# Fitting an antibody to a proline loop on Csx3

A loop proline sits at the heart of this site on a bacterial CRISPR-associated protein of the Csx3 family. Its ring and the neighboring valine form a small nonpolar patch, with polar and charged residues nearby.

Target sequence: MSEIVIDMRQIYEGDQAKIKDIPDYIKKALELAGEGNEIILTGQGPIWLYLKIAHALHGKAVKLIYRSPVTGDIVIFDHSPY

Starting antibody Fv: VH: EVQLVQSGAEVKKPGSSVKVSCKASGGSFSQSGFSWVRQAPGQGLEWMGVIYPINGYENYAQKFQGRVTITADESTSTAYMELSSLRSEDTAVYYCARQEANGTRLEMKYWGQGTLVTVSS VL: NFMLTQPHSVSESPGKTVTISCTRSSGAITWESVQWYQQRPGSAPTTVIYENKKRYSGVPDRFSGSIDSSSNSASLTISGLKTEDEADYYCQSFDFSTMRYVFGGGTKLTVL

The predicted pose of the binder on its target:
Amino acid sequence: MSEIVIDMRQIYEGDQAKIKDIPDYIKKALELAGEGNEIILTGQGPIWLYLKIAHALHGKAVKLIYRSPVTGDIVIFDHSPY
Amino acid sequence: EVQLVQSGAEVKKPGSSVKVSCKASGGSFSQSGFSWVRQAPGQGLEWMGVIYPINGYENYAQKFQGRVTITADESTSTAYMELSSLRSEDTAVYYCARQEANGTRLEMKYWGQGTLVTVSS
Amino acid sequence: NFMLTQPHSVSESPGKTVTISCTRSSGAITWESVQWYQQRPGSAPTTVIYENKKRYSGVPDRFSGSIDSSSNSASLTISGLKTEDEADYYCQSFDFSTMRYVFGGGTKLTVL
Repeated sequence: MSEIVIDMRQIYEGDQAKIKDIPDYIKKALELAGEGNEIILTGQGPIWLYLKIAHALHGKAVKLIYRSPVTGDIVIFDHSPY
Repeated sequence: EVQLVQSGAEVKKPGSSVKVSCKASGGSFSQSGFSWVRQAPGQGLEWMGVIYPINGYENYAQKFQGRVTITADESTSTAYMELSSLRSEDTAVYYCARQEANGTRLEMKYWGQGTLVTVSS
Repeated sequence: NFMLTQPHSVSESPGKTVTISCTRSSGAITWESVQWYQQRPGSAPTTVIYENKKRYSGVPDRFSGSIDSSSNSASLTISGLKTEDEADYYCQSFDFSTMRYVFGGGTKLTVL
């Protein structure tokens, strides 16, 4: 199990994320996350992209953390055996 | 109108501590972030840390971890920065800066006038 | 973590155009927004540009920000230079790996 940081700006290119590109964004997030890892979602990006990626990772990641400059790290879910 | 008014200049001896105040007016104090940024004479801007009063989250630059404490008093709408174990290289102008309390706005939106702290023996 | 590198100084004549660069040392410049601040002598900084290229209210449209992914840099461009533009300029971004705000070293702009 590894800790993997996924920054939203690694997911989309250009100035703005585009809704039409959601399938590509999900594919990239799953490739970066792998399986059975601790994932930290962070970076500047739209709320809808965070929500789409978090939903897609629910069956893949053991643990999901949201990292924010305002709150620090917030555990979204933790499916670890402990 | 948003304003940040800082306490006056201070002269300190090495080994002592300083506490600078930053009184905020306008906007919602609890829904803002307050950073402290210093500038040594002839040098650039150096971020020291931040507080978000709404949730109490604090974060400090590694360089200042253990020497700086940033606090907020919502009843007086005042943020504070305390720096301990002062050295001559801590001589600088100390600015407070106000930020949005959301993760998409990362600029220092409003700045205080600055407080000169001089550390000399 | 990363550093933001700016030229120490730039100069140009009134009416001309100047560009101040801000190069990110590791990770992509496109990952986080870049802000720009102006600091006139003896004064506190003021915000000129946020979110790479958005101007604050009251900032003239001759100030513009841009991002160049190939050089991994941000730029502040000031056209139609005026003597009042003589100031120090700082870029700033955020490092999510260390959770810290990162300032460039600053650039002194001289208008001759």

All structures and outcomes here come from computation, not from experiment. Binder residues carry H: (heavy chain) or L: (light chain), and target residues have no prefix. Numbering is sequential along each chain and follows no antibody scheme.

At the start, CDR-L3 and CDR-H3 surround Pro69, CDR-H2 covers Val70 through Gly72, and CDR-L1 meets Arg9 and Gln44. Each mutant is built from, and compared with, the working design, meaning the best so far.

## Mutant 1

L:Phe94→Tyr + L:Met99→Phe alters two residues resting on Pro69; the methionine also touches Arg67 and Ser68. Introduced into this binder, the pair is a large setback for predicted binding. The model cannot place the mutant reliably, but an added hydroxyl or a rigid ring may crowd the proline.

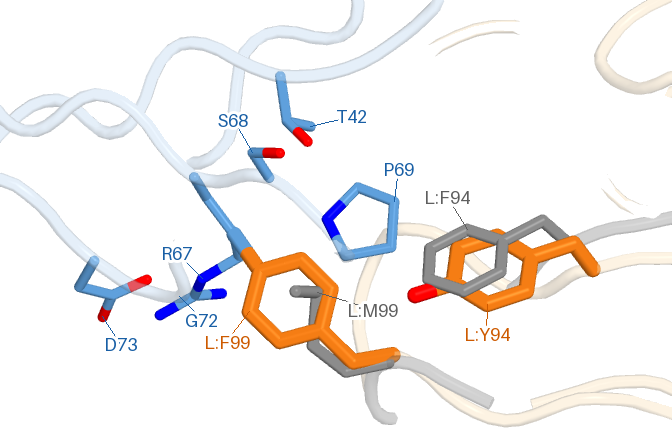
L:Phe94→Tyr and L:Met99→Phe near Arg67, Ser68 and Pro69, with old side chains gray, new ones orange and target residues blue. Here and below, any dashes link polar atoms that lie close in one sampled model; only those that persist from model to model count as bonds in the text.

## Mutant 2

In H:Tyr52→Pro + L:Ser33→Thr + L:Phe96→His, the original tyrosine touches Val70 and the serine backbone hydrogen-bonds to Gln44. The phenylalanine covers Thr42, Gly43 and Pro69, with a backbone bond to Arg67. With these mutations, the binder is predicted to bind far less avidly. No dependable pose emerges; proline may distort CDR-H2, or histidine may be too polar for the patch.

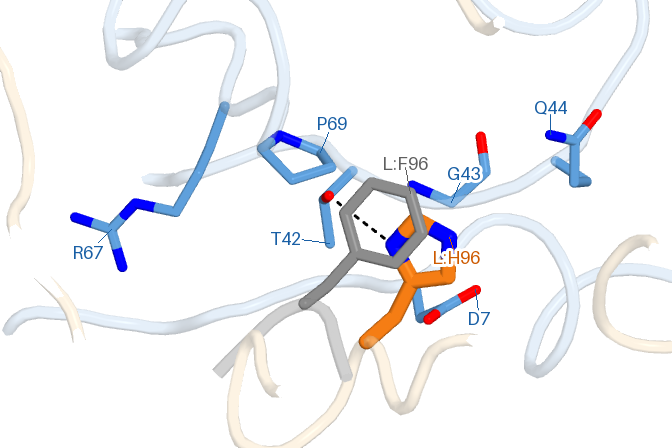
L:Phe96→His beside Thr42, Gly43, Arg67 and Pro69.

## Mutant 3

H:Leu106→Ser + L:Trp31→Gln + L:Ser33→Thr replaces a leucine against Gln44 and Pro69, a tryptophan against Arg9 and Gln10, and the serine bonded to Gln44. Carrying them, the modelled complex appears far less stable than the working design. Its geometry is uncertain, though trading two hydrophobic side chains for smaller polar ones plausibly sacrifices buried surface.

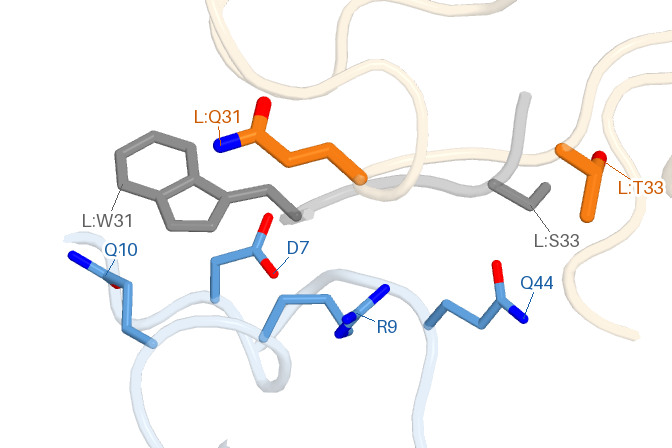
L:Trp31→Gln and L:Ser33→Thr near Arg9, Gln10 and Gln44.

## Mutant 4

H:Tyr57→Asn + L:Ser33→Asp + L:Phe96→Val changes the ring lying along Val70, Thr71 and Gly72, the serine at Gln44, and the ring over Thr42, Gly43 and Pro69. Computationally, this mutant binds very unfavorably compared with the working design. It has no trustworthy pose, perhaps because the shorter side chains cannot cover what the two rings did.

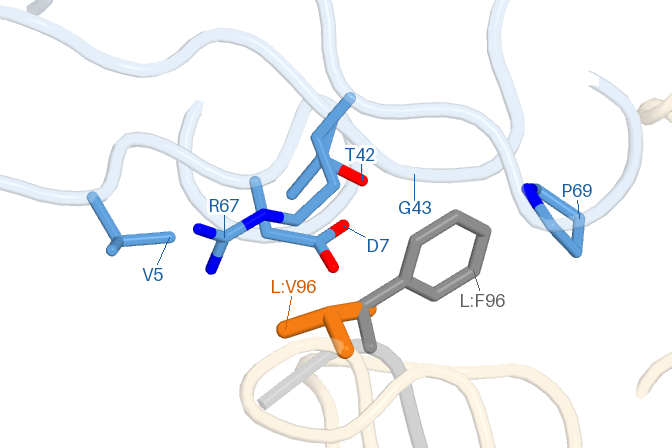
L:Phe96→Val with Thr42, Gly43 and Pro69.

## Mutant 5

H:Tyr52→Ala removes a ring that leans on Val70. Predicted affinity is essentially unaltered, and the mutation is not kept. Alanine touches Thr71, and the H:Asn55 hydrogen bond moves from the backbone of Val70 to that of Thr71. H:Gln99 now meets Val70, while the H:Gly103 backbone bonds to Tyr66. These adjustments probably compensate for the missing ring.

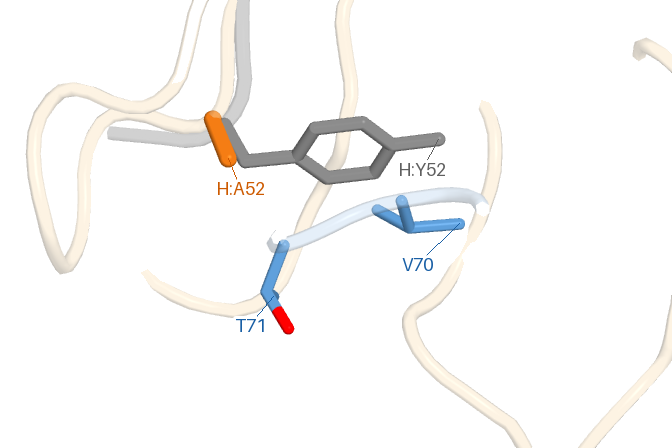
H:Tyr52→Ala near Val70 and Thr71, with the old binder laid onto the new pose.

## Mutant 6

H:Tyr57→Arg + L:Trp31→Ile exchanges the aromatics on Val70 through Gly72 and on Arg9 and Gln10. In this binder, the pair is a neutral change for predicted binding. Arginine finds no steady partner, while isoleucine still touches Arg9. The pose shifts, and new bonds from H:Gly33 and H:Tyr52 to the backbones of Val70 and Pro69 may offset those lost by H:Asn55 and L:Ser33.

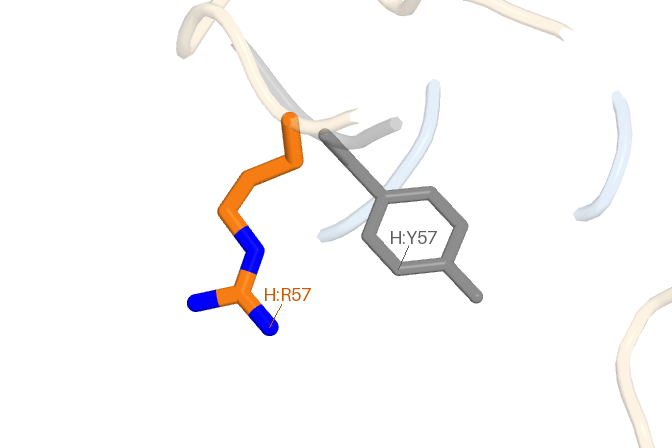
H:Tyr57→Arg, with the old binder laid onto the new pose and no target residue close enough to draw.

## Mutant 7

H:Ala101→Thr + L:Ser33→Asp changes an alanine that grazes Val70 and the serine whose backbone bonds to Gln44. With both, the binder is expected to bind much as before. Threonine remains peripheral. Aspartate keeps the backbone bond, adds packing and another bond to Gln44, and forms a salt bridge with Arg9. The cost of stripping water from a charge may cancel these gains.

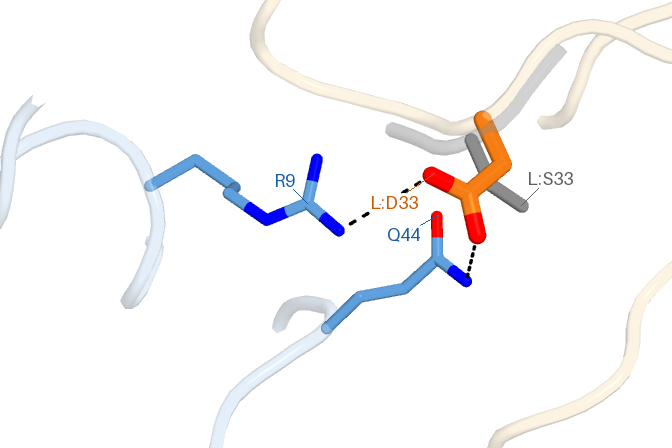
L:Ser33→Asp with Arg9 and Gln44.

## Mutant 8

In H:Thr104→Asp + L:Lys53→Asp + L:Tyr101→Arg, the original threonine bonds to Gln44 through its backbone, the lysine has no lasting contact, and the tyrosine brushes Pro69. The modelled complex appears less stable than the working design. Without a reliable pose, the contacts cannot show which charge change matters.

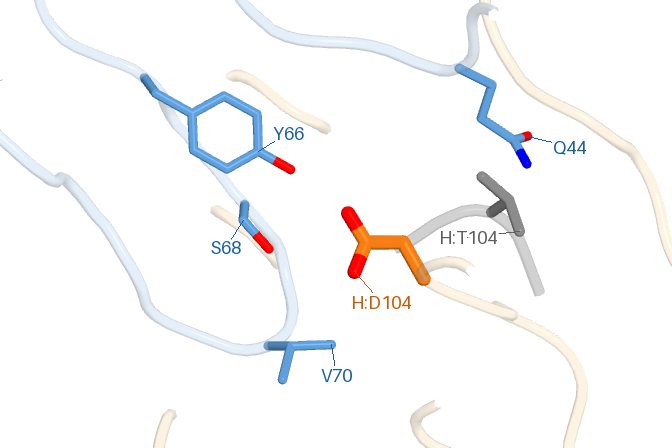
H:Thr104→Asp near Gln44, Tyr66 and Val70, with the mutant laid onto the earlier pose.

## Mutant 9

L:Lys53→Arg keeps the positive charge at a CDR-L2 position that has no steady target partner. Computationally, the mutant binds comparably to the working design, which is still the starting antibody. Arginine forms a salt bridge with Asp15, but such a peripheral pair probably gains little in competition with water.

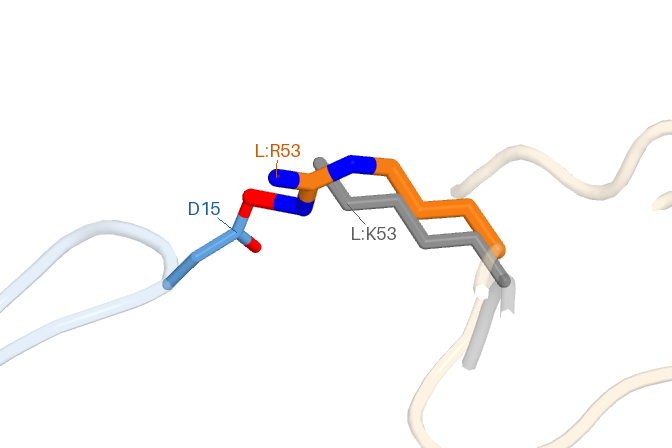
L:Lys53→Arg with Asp15.

## Mutant 10

H:Arg105→Gly + L:Thr30→Ser trims an arginine with no lasting target contact and a threonine whose backbone bonds to Arg9. Predicted affinity is improved, and this mutant becomes the working design. Serine preserves the bond, and glycine lightly touches Pro69 and Val70. Shedding a bulky cation may let CDR-H3 settle, although this pairing cannot separate the two mutations.

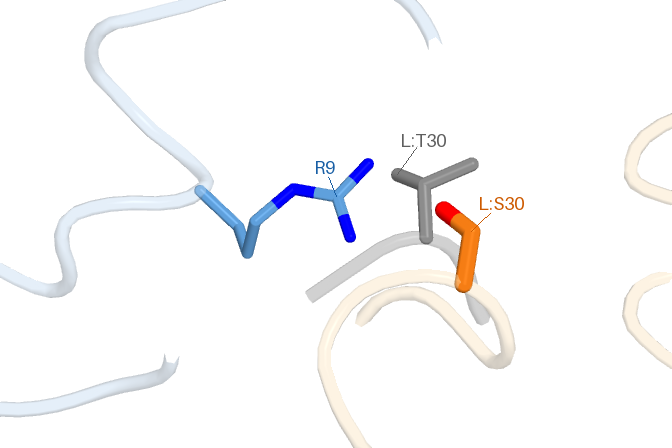
L:Thr30→Ser beside Arg9.

## Mutant 11

H:Gly103→Lys + L:Phe96→Gln + L:Tyr101→Met replaces a glycine grazing Val70, the ring over Thr42, Gly43 and Pro69, and a tyrosine at the edge of Pro69. Together they are a large setback for predicted binding. The model settles on no convincing arrangement. Lost aromatic cover around the proline, or lysine crowding CDR-H3, could be responsible.

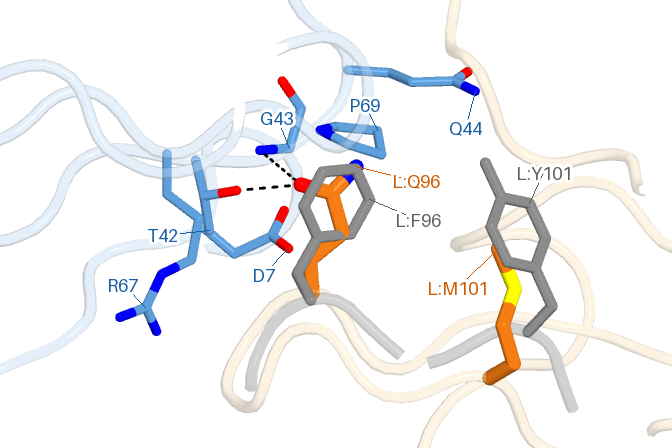
L:Phe96→Gln and L:Tyr101→Met near Thr42, Gly43, Gln44 and Pro69.

## Mutant 12

H:Tyr52→Phe + H:Gly105→Lys + L:Glu32→Asn alters the ring on Val70, the newly placed glycine near Pro69 and Val70, and a glutamate close to Asp7. With this trio, the binder is predicted to bind far more avidly, and all three enter the working design.

Phenylalanine stays on Val70, lysine makes no steady contact, and asparagine hydrogen-bonds to Gln44. H:Tyr57 gains Pro69, L:Trp31 leaves Gln10, and L:Phe96 trades Thr42 and Arg67 for Gln44. Replacing repulsion between two acids with a hydrogen bond is an attractive explanation, but L:Glu32→Asn is not tested alone.

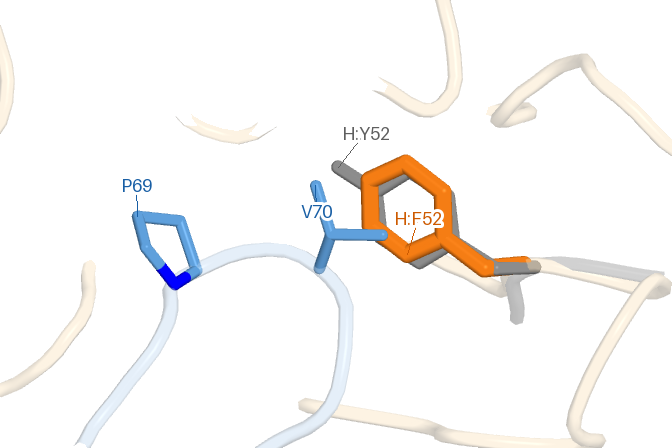
H:Tyr52→Phe next to Pro69 and Val70.

## Mutant 13

H:Tyr57→Asn + H:Leu106→Val + L:Ser30→Asn changes the ring now spanning Pro69 through Gly72, the leucine on Gln44 and Pro69, and the serine bonded to Arg9. Carrying them, the complex appears less stable in the model than the working design.

H:Asn57 bonds to the backbone of Pro69 and Val70, and L:Asn30 retains the Arg9 bond. Valine, however, loses steady contact with the target, and L:Asn32 releases Gln44. The new hydrogen bonds apparently do not repay those losses.

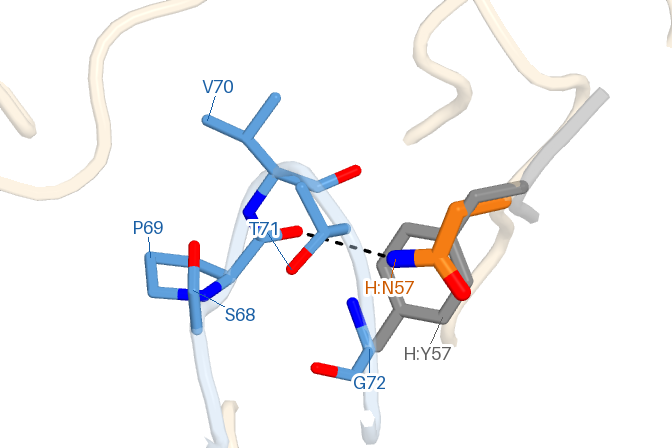
H:Tyr57→Asn along Pro69, Val70, Thr71 and Gly72.

## Mutant 14

H:Gly103→Lys + L:Phe94→Arg puts positive charges in place of a glycine skimming Pro69 and Val70 and a ring pressed against Pro69. Computationally, the mutant binds far less favorably than the working design. Its placement is unresolved, but long charged side chains probably suit this nonpolar patch poorly.

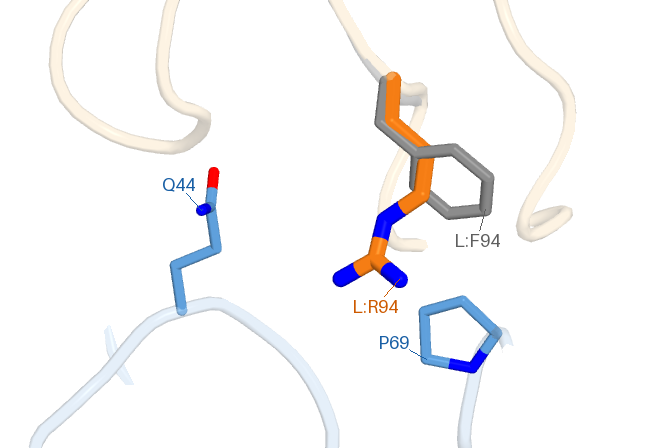
L:Phe94→Arg near Gln44 and Pro69, with the mutant laid onto the earlier pose.

## Mutant 15

H:Leu106→His changes only the leucine nestled against Gln44 and Pro69. Predicted affinity is severely compromised. Histidine scarcely reaches either residue, and both L:Asn32 and L:Ser33 lose their hydrogen bonds to Gln44. This suggests that leucine does two jobs: it covers the proline and holds the glutamine where the light chain can bond to it.

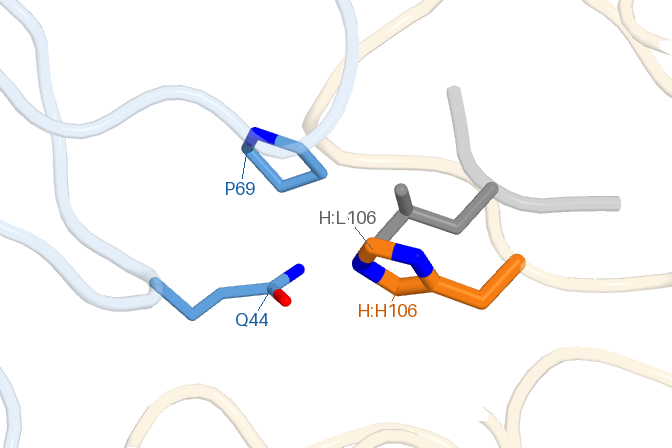
H:Leu106→His with Gln44 and Pro69.

## Mutant 16

L:Ser33→Phe + L:Phe96→Pro replaces a serine now bonded to Gln44 by backbone and side chain, and the ring on Gly43, Gln44 and Pro69. Introduced here, the pair is a major setback for predicted binding.

L:Phe33 rests on Gln44 without bonding, while L:Pro96 meets Thr42 and Arg67. L:Asn32 turns from Gln44 to Asp7, and H:Leu106 also loses Gln44. Dismantling the network around this glutamine likely outweighs the contacts gained elsewhere.

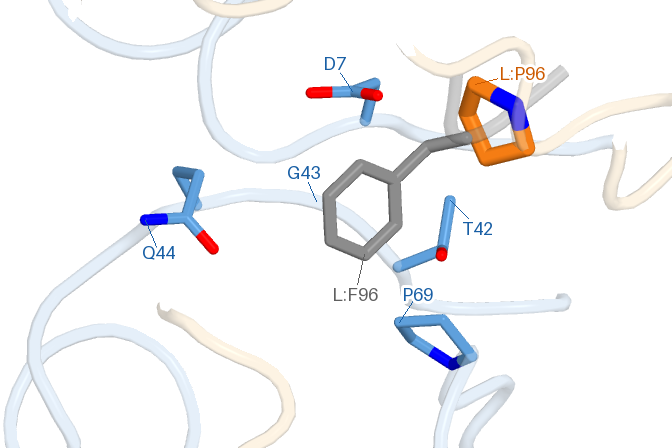
L:Phe96→Pro near Thr42, Gly43, Gln44 and Pro69.

## Mutant 17

H:Lys105→Gly removes a side chain with no steady target contact, undoing one mutation from mutant 12. With it, the binder is expected to bind more avidly, and it becomes the working design.

Glycine again brushes Pro69 and Val70. H:Asn55 gains Thr71 and L:Met99 regains Ser68, although H:Tyr57 leaves Pro69. With so little direct contact, glycine probably helps through loop shape or removal of charge. The result also implies that mutant 12 advanced despite its lysine.

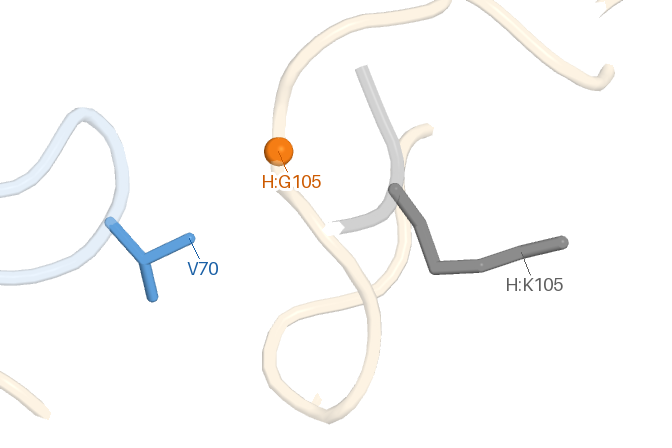
H:Lys105→Gly near Val70, with the old binder laid onto the new pose.

## Mutant 18

H:Phe52→Ile + L:Ser30→Asn changes the ring on Val70 and the serine whose backbone holds Arg9. The modelled complex appears less stable than the working design.

Isoleucine touches Val70 and Thr71, and asparagine keeps the Arg9 bond while adding one to Asp15. Yet H:Asn55 loses its packing against Thr71, H:Tyr57 leaves Val70, and H:Leu106 leaves Pro69. Looser central packing may be the cause. L:Ser30→Asn also appears in mutant 13, so neither mutation can be cleared.

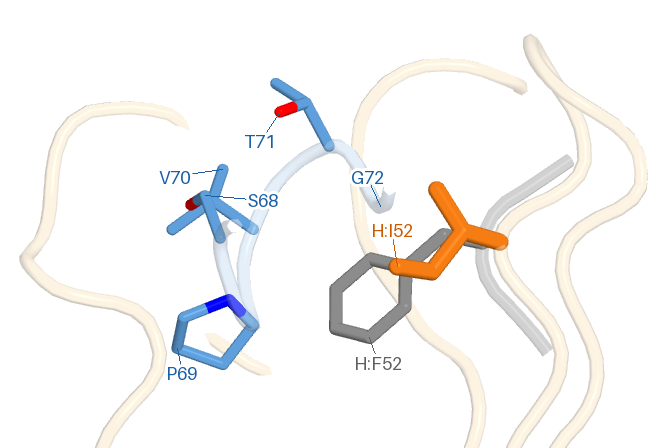
H:Phe52→Ile near Pro69, Val70 and Thr71, with the old binder laid onto the new pose.

## The best design

Mutant 17 ranks highest, with a confidently modelled interface and far better predicted binding than the start. It carries H:Tyr52→Phe + H:Arg105→Gly + L:Thr30→Ser + L:Glu32→Asn.

Final sequence: VH: EVQLVQSGAEVKKPGSSVKVSCKASGGSFSQSGFSWVRQAPGQGLEWMGVIFPINGYENYAQKFQGRVTITADESTSTAYMELSSLRSEDTAVYYCARQEANGTGLEMKYWGQGTLVTVSS VL: NFMLTQPHSVSESPGKTVTISCTRSSGAISWNSVQWYQQRPGSAPTTVIYENKKRYSGVPDRFSGSIDSSSNSASLTISGLKTEDEADYYCQSFDFSTMRYVFGGGTKLTVL

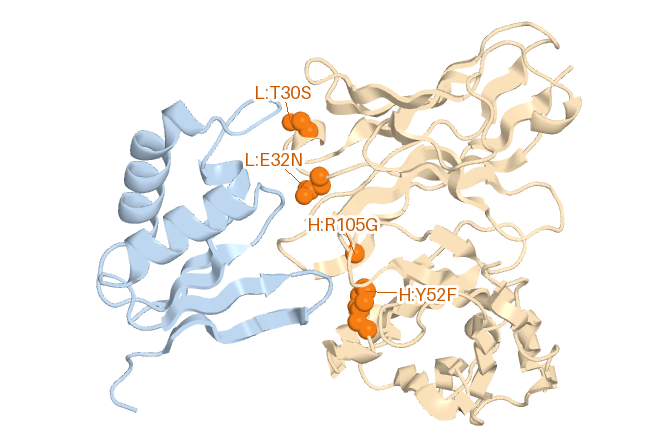
The whole final complex, with the target pale blue, the binder pale orange and side chains that differ from the start as orange spheres.

## What this target wants

The predictions favor nonpolar cover around Pro69, supplied by H:Leu106, L:Phe94, L:Phe96 and L:Met99. Every mutant that alters this group fares worse, although only the leucine is tested alone.

At Gln44, they favor small hydrogen-bonding partners, L:Asn32 and L:Ser33, with a neutral amide replacing the acid near Asp7. Arg9 is met by the backbone of L:Ser30 and the hydrophobic side chain of L:Trp31. In CDR-H3, glycine at H:105 is preferred to lysine, and probably to arginine.

Along Val70 through Gly72, the best design uses the rings of H:Phe52 and H:Tyr57 and a hydrogen bond from H:Asn55. This edge seems more forgiving, since some replacements are absorbed by rearrangement.

The predictions argue against placing polar or charged side chains in the cluster around Pro69, disturbing the bonds to Gln44, or counting on an extra salt bridge alone to improve a design.